# Shaping a nanobody against Rof

The surface this nanobody covers on Rof, a transcriptional antiterminator from Gammaproteobacteria, is made of a helix near the N-terminus, a strand near the C-terminus and the loops leading into them. Every structure and binding effect described here is computed, and none is measured.

Target sequence: MSSNDYQPISCDLHSEYELLAMHRKPVTVQYLDDQGAEQHFQGIIKDLVTRDGAEYMQLEGEDGTLEVRLDRIERVRKH

Starting nanobody: QVQLVESGGGLVQAGGSLRLACIASGRTSSIAAMAWFRQAPGKEREFVAAITVLVGSTYYGESVKGRFTISRDNAKNTVYLQMNRLKPEDTAVYFCAAREELIRHSFRPEDFDFWGQGTQVTVSS

The two are predicted to dock like this:
């Protein structure tokens, strides 16, 4: 996965994600996969990480884990 | 379900000020952002301002930046829109809206789940 086309999200939205992670809020994340298809993942945000010039959300849920680039996340709903 | 009720609209002379309030009730713990939209006759709803619940970040439409201020009273589930230096082109029905999702850089009407019935603001020249 190439990170050279990464489009950073706003600092304000990043802070919203950080607070959800800190408070261990269960969320549903709607995101676009590598093929542009809509996917959903339900779980807890474990961390926000920066790697090779891109930012990622790491989630753990009942059905496993997900790492997704922040600019591919369309919507996050807290529970 | 979330219910939104606006208040504070009315008639005001150009250059004047008005403060709108929007009270949320029901399942308000699910709200991620609240916003104001407006609609003038014959036009589509236009984004005015938004505030996020957790961080409290504020966003403004270009036509109102520097004149309008959105704020939130967390204890009362109330969002305010302070409108200063009003112009006749600010005349519209103002709608309060709420959404349950954090959405990247989007304040389109279709992204909001709950709507108030609107309050009329009329700015005379």
């Amino acid at each position: 996965m190439s990170s050279n086309d990464y489009q950073p999200i706003s600092c304000d939205l990043h802070s919203e994600y950080e607070l959800l992670a800190m408070h261990r809020k269960p969320v549903t994340v709607q995101y676009l996969d590598d093929q542009g298809a809509e996917q959903h993942f339900q779980g807890i945000i474990k961390d926000l990480v920066t790697r090779d010039g891109a930012e990622y959300m790491q989630l753990e849920g009942e059905d496993g884990t997900l790492e997704v680039r922040l600019d591919r996340i369309e919507r996050v709903r807290k529970h | 379900q979330v219910q939104l009720v606006e208040s504070g609209g009315g008639l005001v002379q150009a250059g004047g000020s008005l403060r709108l309030a929007c009270i949320a009730s029901g399942r308000t713990s699910s709200i991620a952002a609240m916003a104001w939209f407006r609609q003038a006759p014959g036009k589509e709803r236009e984004f005015v301002a938004a505030i996020t619940v957790l961080v409290g970040s504020t966003y403004y439409g270009e036509s109102v930046k520097g004149r309008f201020t959105i704020s939130r009273d967390n204890a009362k589930n109330t969002v305010y829109l302070q409108m200063n230096r009003l112009k006749p082109e600010d005349t519209a029905v103002y709608f309060c809206a709420a959404r349950e999702e954090l959405i990247r850089h989007s304040f389109r009407p279709e992204d909001f789940d709950f709507w108030g019935q609107g309050t009329q603001v009329t700015v005379s020249s």

Positions are counted sequentially along each chain, without an antibody numbering scheme. Each round mutates the reference, meaning the best design so far, and is judged against it. The first reference is the starting nanobody, which has no reliable modelled placement on Rof.

## 1. S57→A/L102→I

What comes of S57→A in CDR2 together with L102→I in CDR3? The pair brings a large predicted gain and becomes the reference. The nanobody now settles on Rof, with A57 against the target's D12. Its I102 touches the target's E16 and forms a backbone-to-backbone hydrogen bond with V76. Isoleucine favors an extended backbone, which may suit pairing with a strand, but neither mutation can be credited alone.

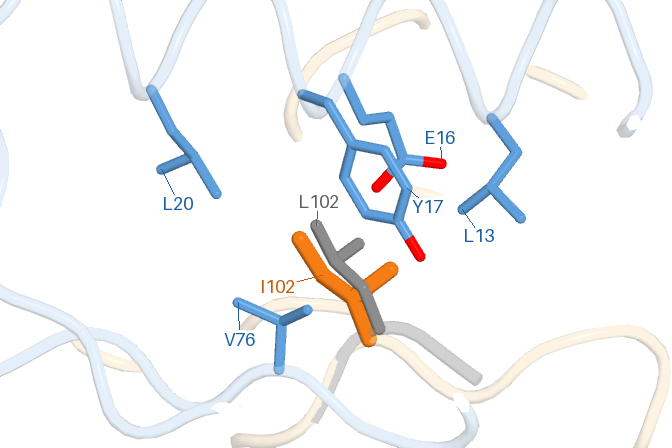
L102→I near Rof's L13, E16, Y17, L20 and V76, with the old side chain gray, the new one orange and target residues blue. Dashes in these pictures mark polar contacts in a single prediction; the description keeps to bonds found in a majority of the models.

## 2. S30→D

Does S30→D in CDR1 matter? Predicted binding is essentially unchanged, and the reference stays. Serine only grazes Rof's K78, and aspartate makes no lasting contact despite its complementary charge.

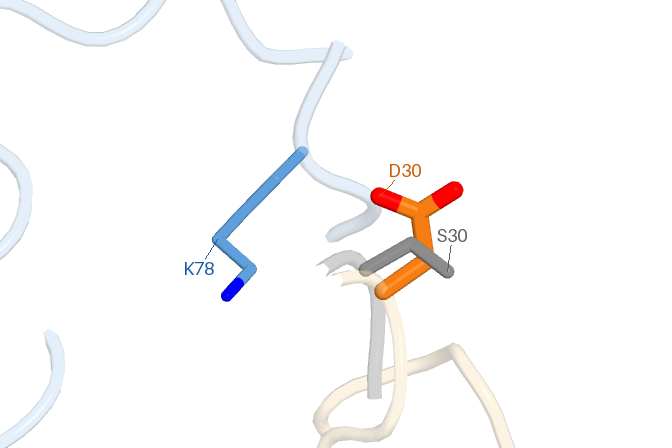
S30→D beside Rof's K78.

## 3. L54→Y/E101→Q

How does the design take L54→Y in CDR2 with E101→Q in CDR3? The result is a large predicted loss, with no dependable placement left. In the reference, L54 lies against Rof's E16 and L20, while E101 rests on R75 and R77 and forms a salt bridge with R75. Added bulk, lost charge or both could be responsible.

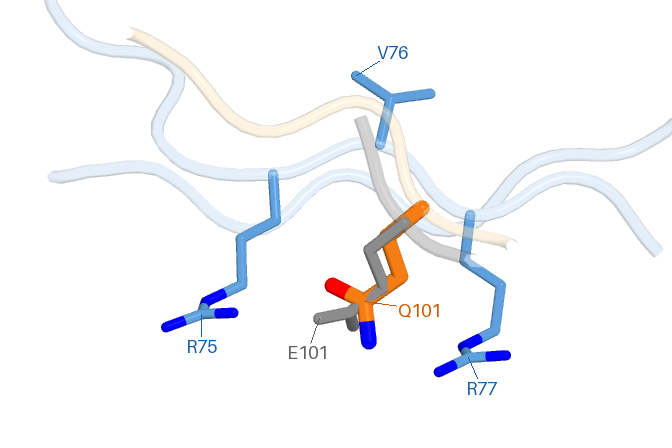
E101→Q with Rof's R75, V76 and R77.

## 4. E101→Y

What about E101→Y alone? A predicted loss follows. Tyrosine still lies against Rof's R75 and R77 but cannot form the salt bridge, suggesting that charge matters here beyond simple contact. The binder's R104 also loses its backbone hydrogen bond with the target's E74.

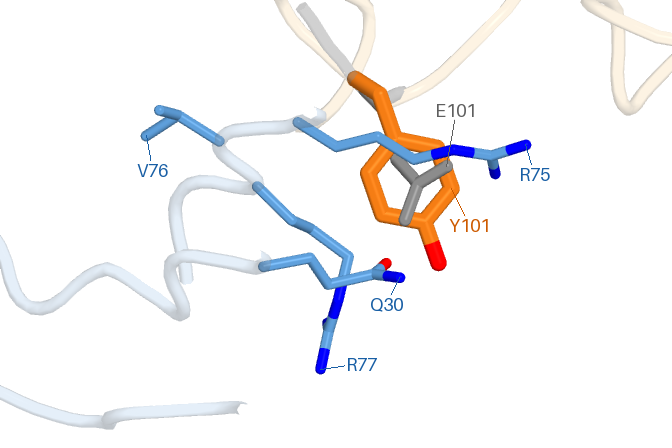
E101→Y with Rof's Q30, R75, V76 and R77.

## 5. L54→K

Rof's E16 is acidic, so what does L54→K do beside it? It causes a large predicted loss. Leucine sits against E16 and L20 of the target helix, whereas lysine merely brushes E16 and L19 and makes no salt bridge. Nonpolar fit seems to count for more here than an opposite charge.

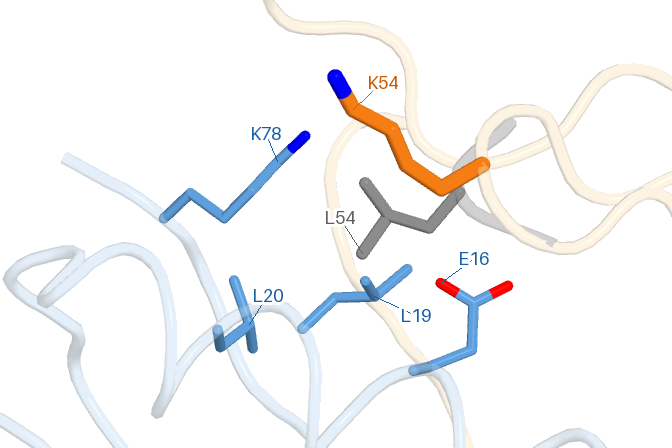
L54→K with Rof's E16, L19, L20 and K78.

## 6. R104→Y

Where does R104→Y in CDR3 lead? It leads to a large predicted loss, and the complex can no longer be modelled with confidence. Arginine touches Rof's I9, L13 and D71, hydrogen-bonds to the backbone of D71, and pairs its own backbone with that of E74. A broad aromatic ring may fit this spot poorly.

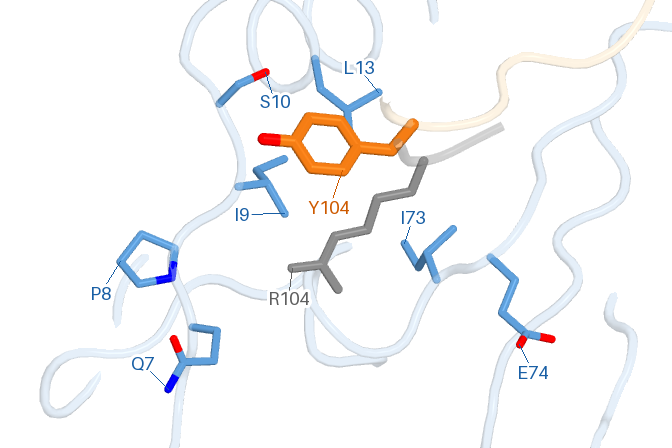
R104→Y with Rof's Q7, P8, I9, S10, L13, I73 and E74.

## 7. I103→F

How does I103→F fare in the same loop? The predicted loss is large. Both side chains rest on Rof's R75, but with phenylalanine the binder's R104 loses its contact with I9 and its backbone bond to E74. The ring probably pushes the loop out of its seat.

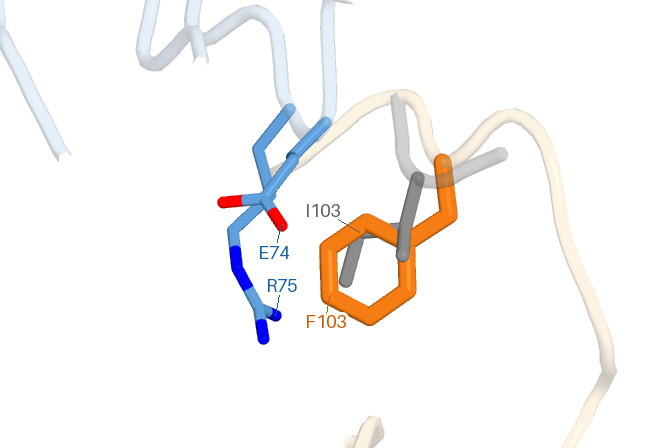
I103→F with Rof's E74 and R75.

## 8. E100→D

E100→D keeps the charge and shortens a CDR3 side chain by one carbon; is that noticed? Yes, as a predicted loss. Glutamate forms a salt bridge with Rof's R77, which aspartate hardly reaches. The acid apparently needs its full length.

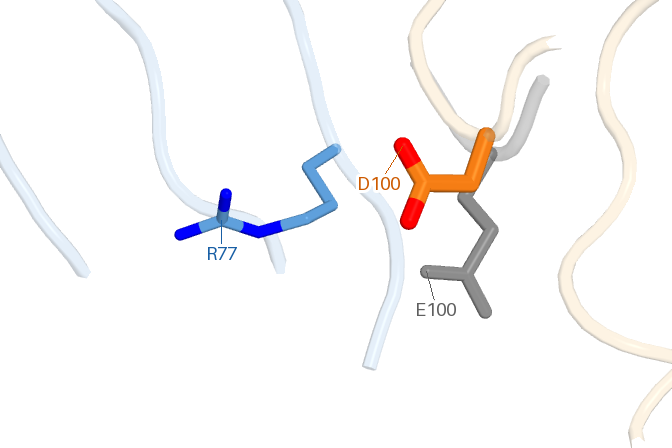
E100→D beside Rof's R77.

## 9. L54→P

What happens with L54→P, which stays nonpolar? This is a predicted loss. Proline touches Rof's L19 in place of E16 and L20, and the binder's I102 also lets go of E16. The small ring likely cannot cover the helix as leucine does.

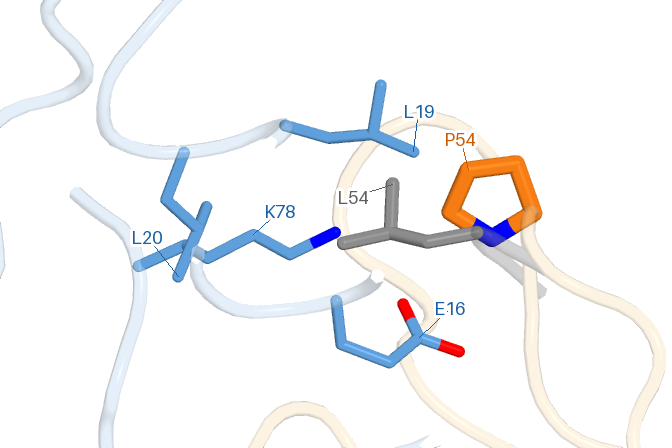
L54→P with Rof's E16, L19, L20 and K78.

## 10. E101→Y/R104→L

How do E101→Y and R104→L behave together? They produce a large predicted loss and leave the binding position uncertain. The side chains that bonded to Rof's R75 and to the backbone of D71 are both gone. Since E101→Y alone costs less, leucine probably adds to the damage, at least in this pairing.

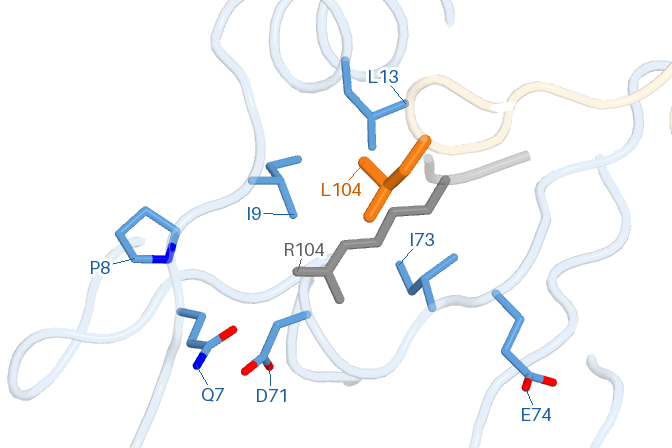
R104→L with Rof's Q7, P8, I9, L13, D71, I73 and E74.

## 11. Y59→W

What is the effect of Y59→W in CDR2? A large loss is predicted, with no trustworthy arrangement of the complex. Tyrosine only skims Rof's D12, so its contacts do not explain a change of this size.

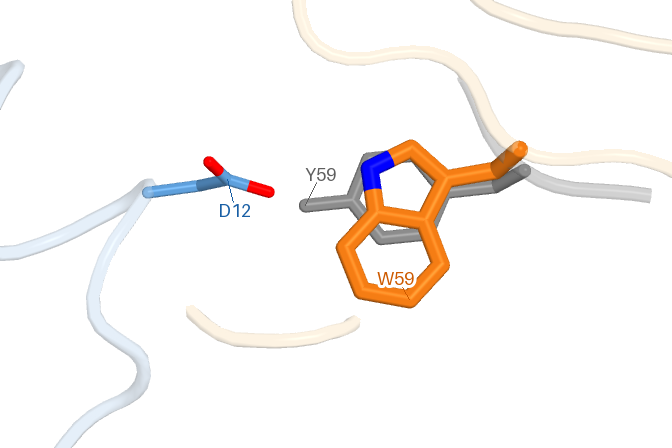
Y59→W beside Rof's D12.

## 12. E100→D/R104→K

What if E100→D comes with R104→K, preserving both charges? The outcome is a predicted loss, as for E100→D alone. Aspartate again lacks the salt bridge to Rof's R77. Lysine keeps the hydrogen bond to the target's D71 backbone and adds a salt bridge with E74, but gives up the contacts with I9 and L13 and the backbone pairing with E74. Its own contribution is unclear.

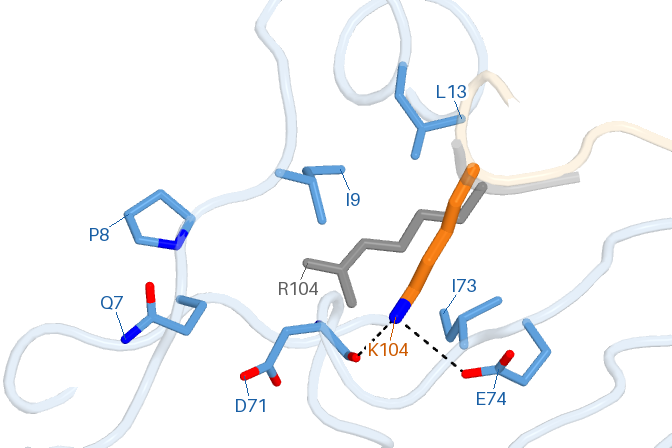
R104→K with Rof's Q7, P8, I9, L13, D71, I73 and E74.

## 13. V55→L

Does the extra carbon of V55→L make a difference in CDR2? It does, giving a large predicted loss. Valine sits against Rof's S15 and E16, and leucine reaches D12 as well. The binder's T52 and Y59 gain hydrogen bonds, to E16 and D12 respectively, while its I102 loses E16. The added contacts may reflect a shifted, poorer fit.

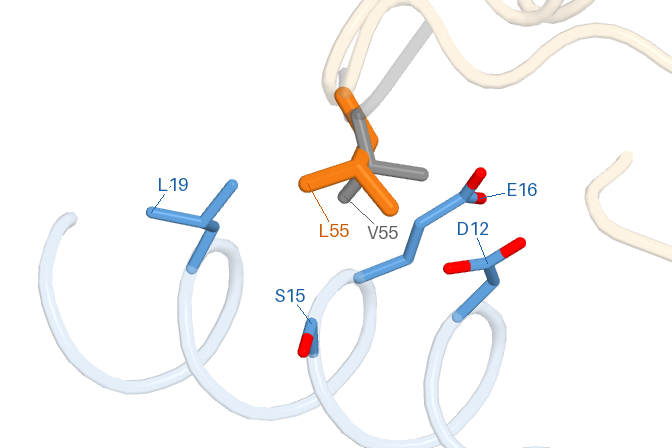
V55→L with Rof's D12, S15, E16 and L19.

## 14. V55→P

And V55→P, closer to valine in size? Here the predicted loss is large, and the nanobody has no settled place on Rof. Proline restricts the backbone and removes its amide hydrogen. Taken with the leucine result, this suggests that the seat against the target's S15 and E16 depends on valine's particular shape.

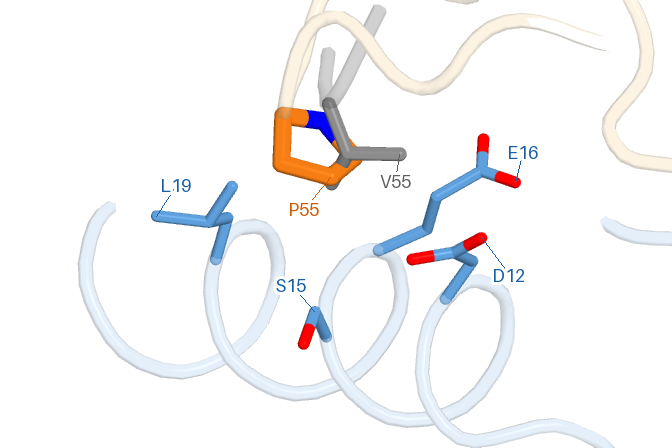
V55→P with Rof's D12, S15, E16 and L19.

## 15. G56→D

What does G56→D do one step along CDR2? It yields a predicted gain and is carried forward as the new reference. Neither glycine nor aspartate keeps up a contact with Rof, so the contacts offer no explanation. An effect on the loop's conformation is one possibility.

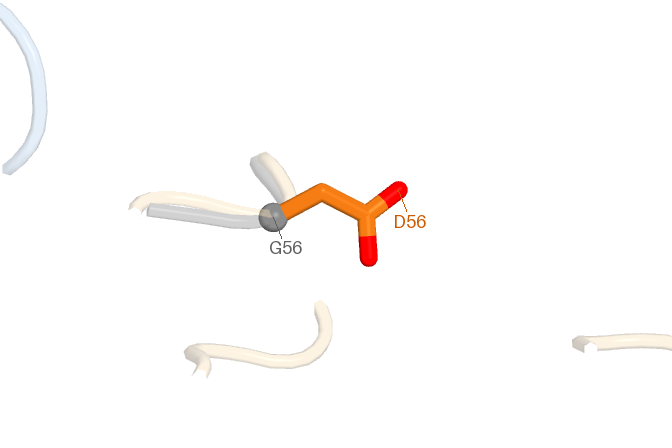
G56→D, with no target residue near enough to be drawn.

## 16. R104→P

With D56 in place, how does R104→P turn out? It is a predicted gain, and this design becomes the reference. Proline keeps arginine's contact with Rof's L13 while giving up D71 and the backbone hydrogen bond with E74, so those bonds are evidently dispensable. Proline may hold CDR3 in a suitable shape, which tyrosine, leucine and lysine would not do in the same way.

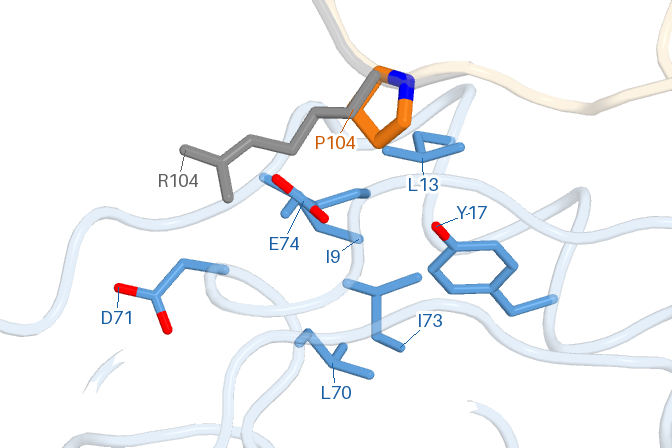
R104→P with Rof's I9, L13, Y17, L70, D71, I73 and E74.

## 17. L54→N

What does L54→N offer, similar in size but polar? The answer is a predicted loss, so the reference stands. Asparagine makes only glancing contact with Rof's E16, L19 and K78. Like lysine and proline, it misses L20, which points to the value of leucine's nonpolar reach.

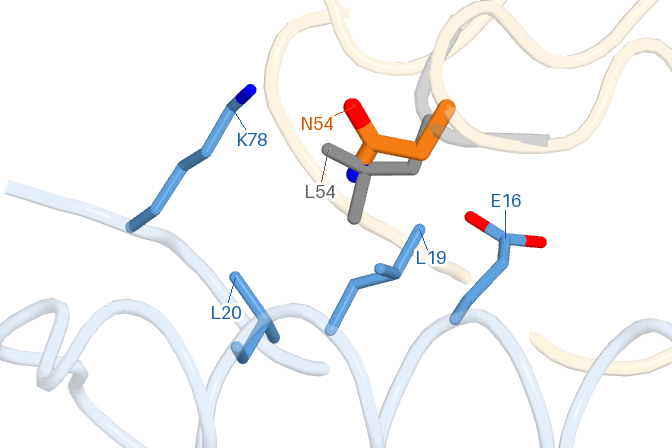
L54→N with Rof's E16, L19, L20 and K78.

## What Rof wants from a binder

The best design overall comes from round 16 and carries G56→D/S57→A/L102→I/R104→P. It shows a large predicted gain over the start, and its interface is modelled with confidence.

Final nanobody: QVQLVESGGGLVQAGGSLRLACIASGRTSSIAAMAWFRQAPGKEREFVAAITVLVDATYYGESVKGRFTISRDNAKNTVYLQMNRLKPEDTAVYFCAAREEIIPHSFRPEDFDFWGQGTQVTVSS

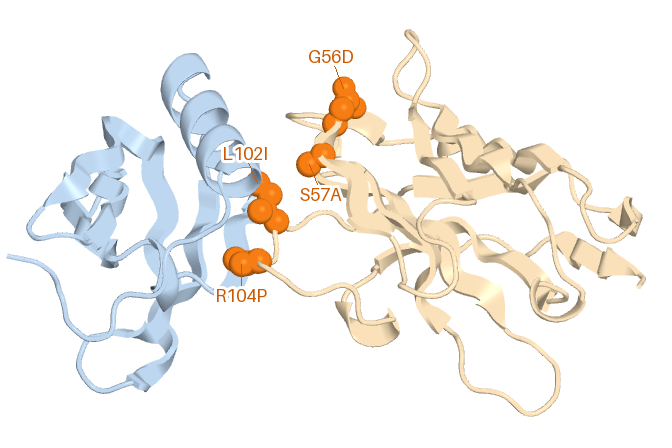
The whole final complex, with Rof pale blue, the nanobody pale orange and the side chains that differ from the start as orange spheres.

On the target helix, the predictions favor a close, mostly nonpolar fit. The binder's L54 covers E16 and L20, V55 meets S15 and E16, T52 touches E16, A57 sits on D12, and P104 rests on L13. Aspartate is preferred to glycine at binder position 56, although it makes no steady contact.

On the target strand, they favor acids long enough to reach the arginines. The binder's E100 forms a salt bridge with R77, E101 with both R75 and R77, and D111 with R75. Its I102 pairs with the backbone of V76, and I103 lies against R75. The binder's R108 puts a like charge near R75, a possible cost that remains untested.

The predictions argue against shortening the binder's E100, removing the charge of E101, replacing L54 or V55, and placing larger aromatic side chains at 59, 103 or 104. A new hydrogen bond is no guarantee either: the one from the binder's T52 to Rof's E16 turns up repeatedly in designs predicted to bind less well.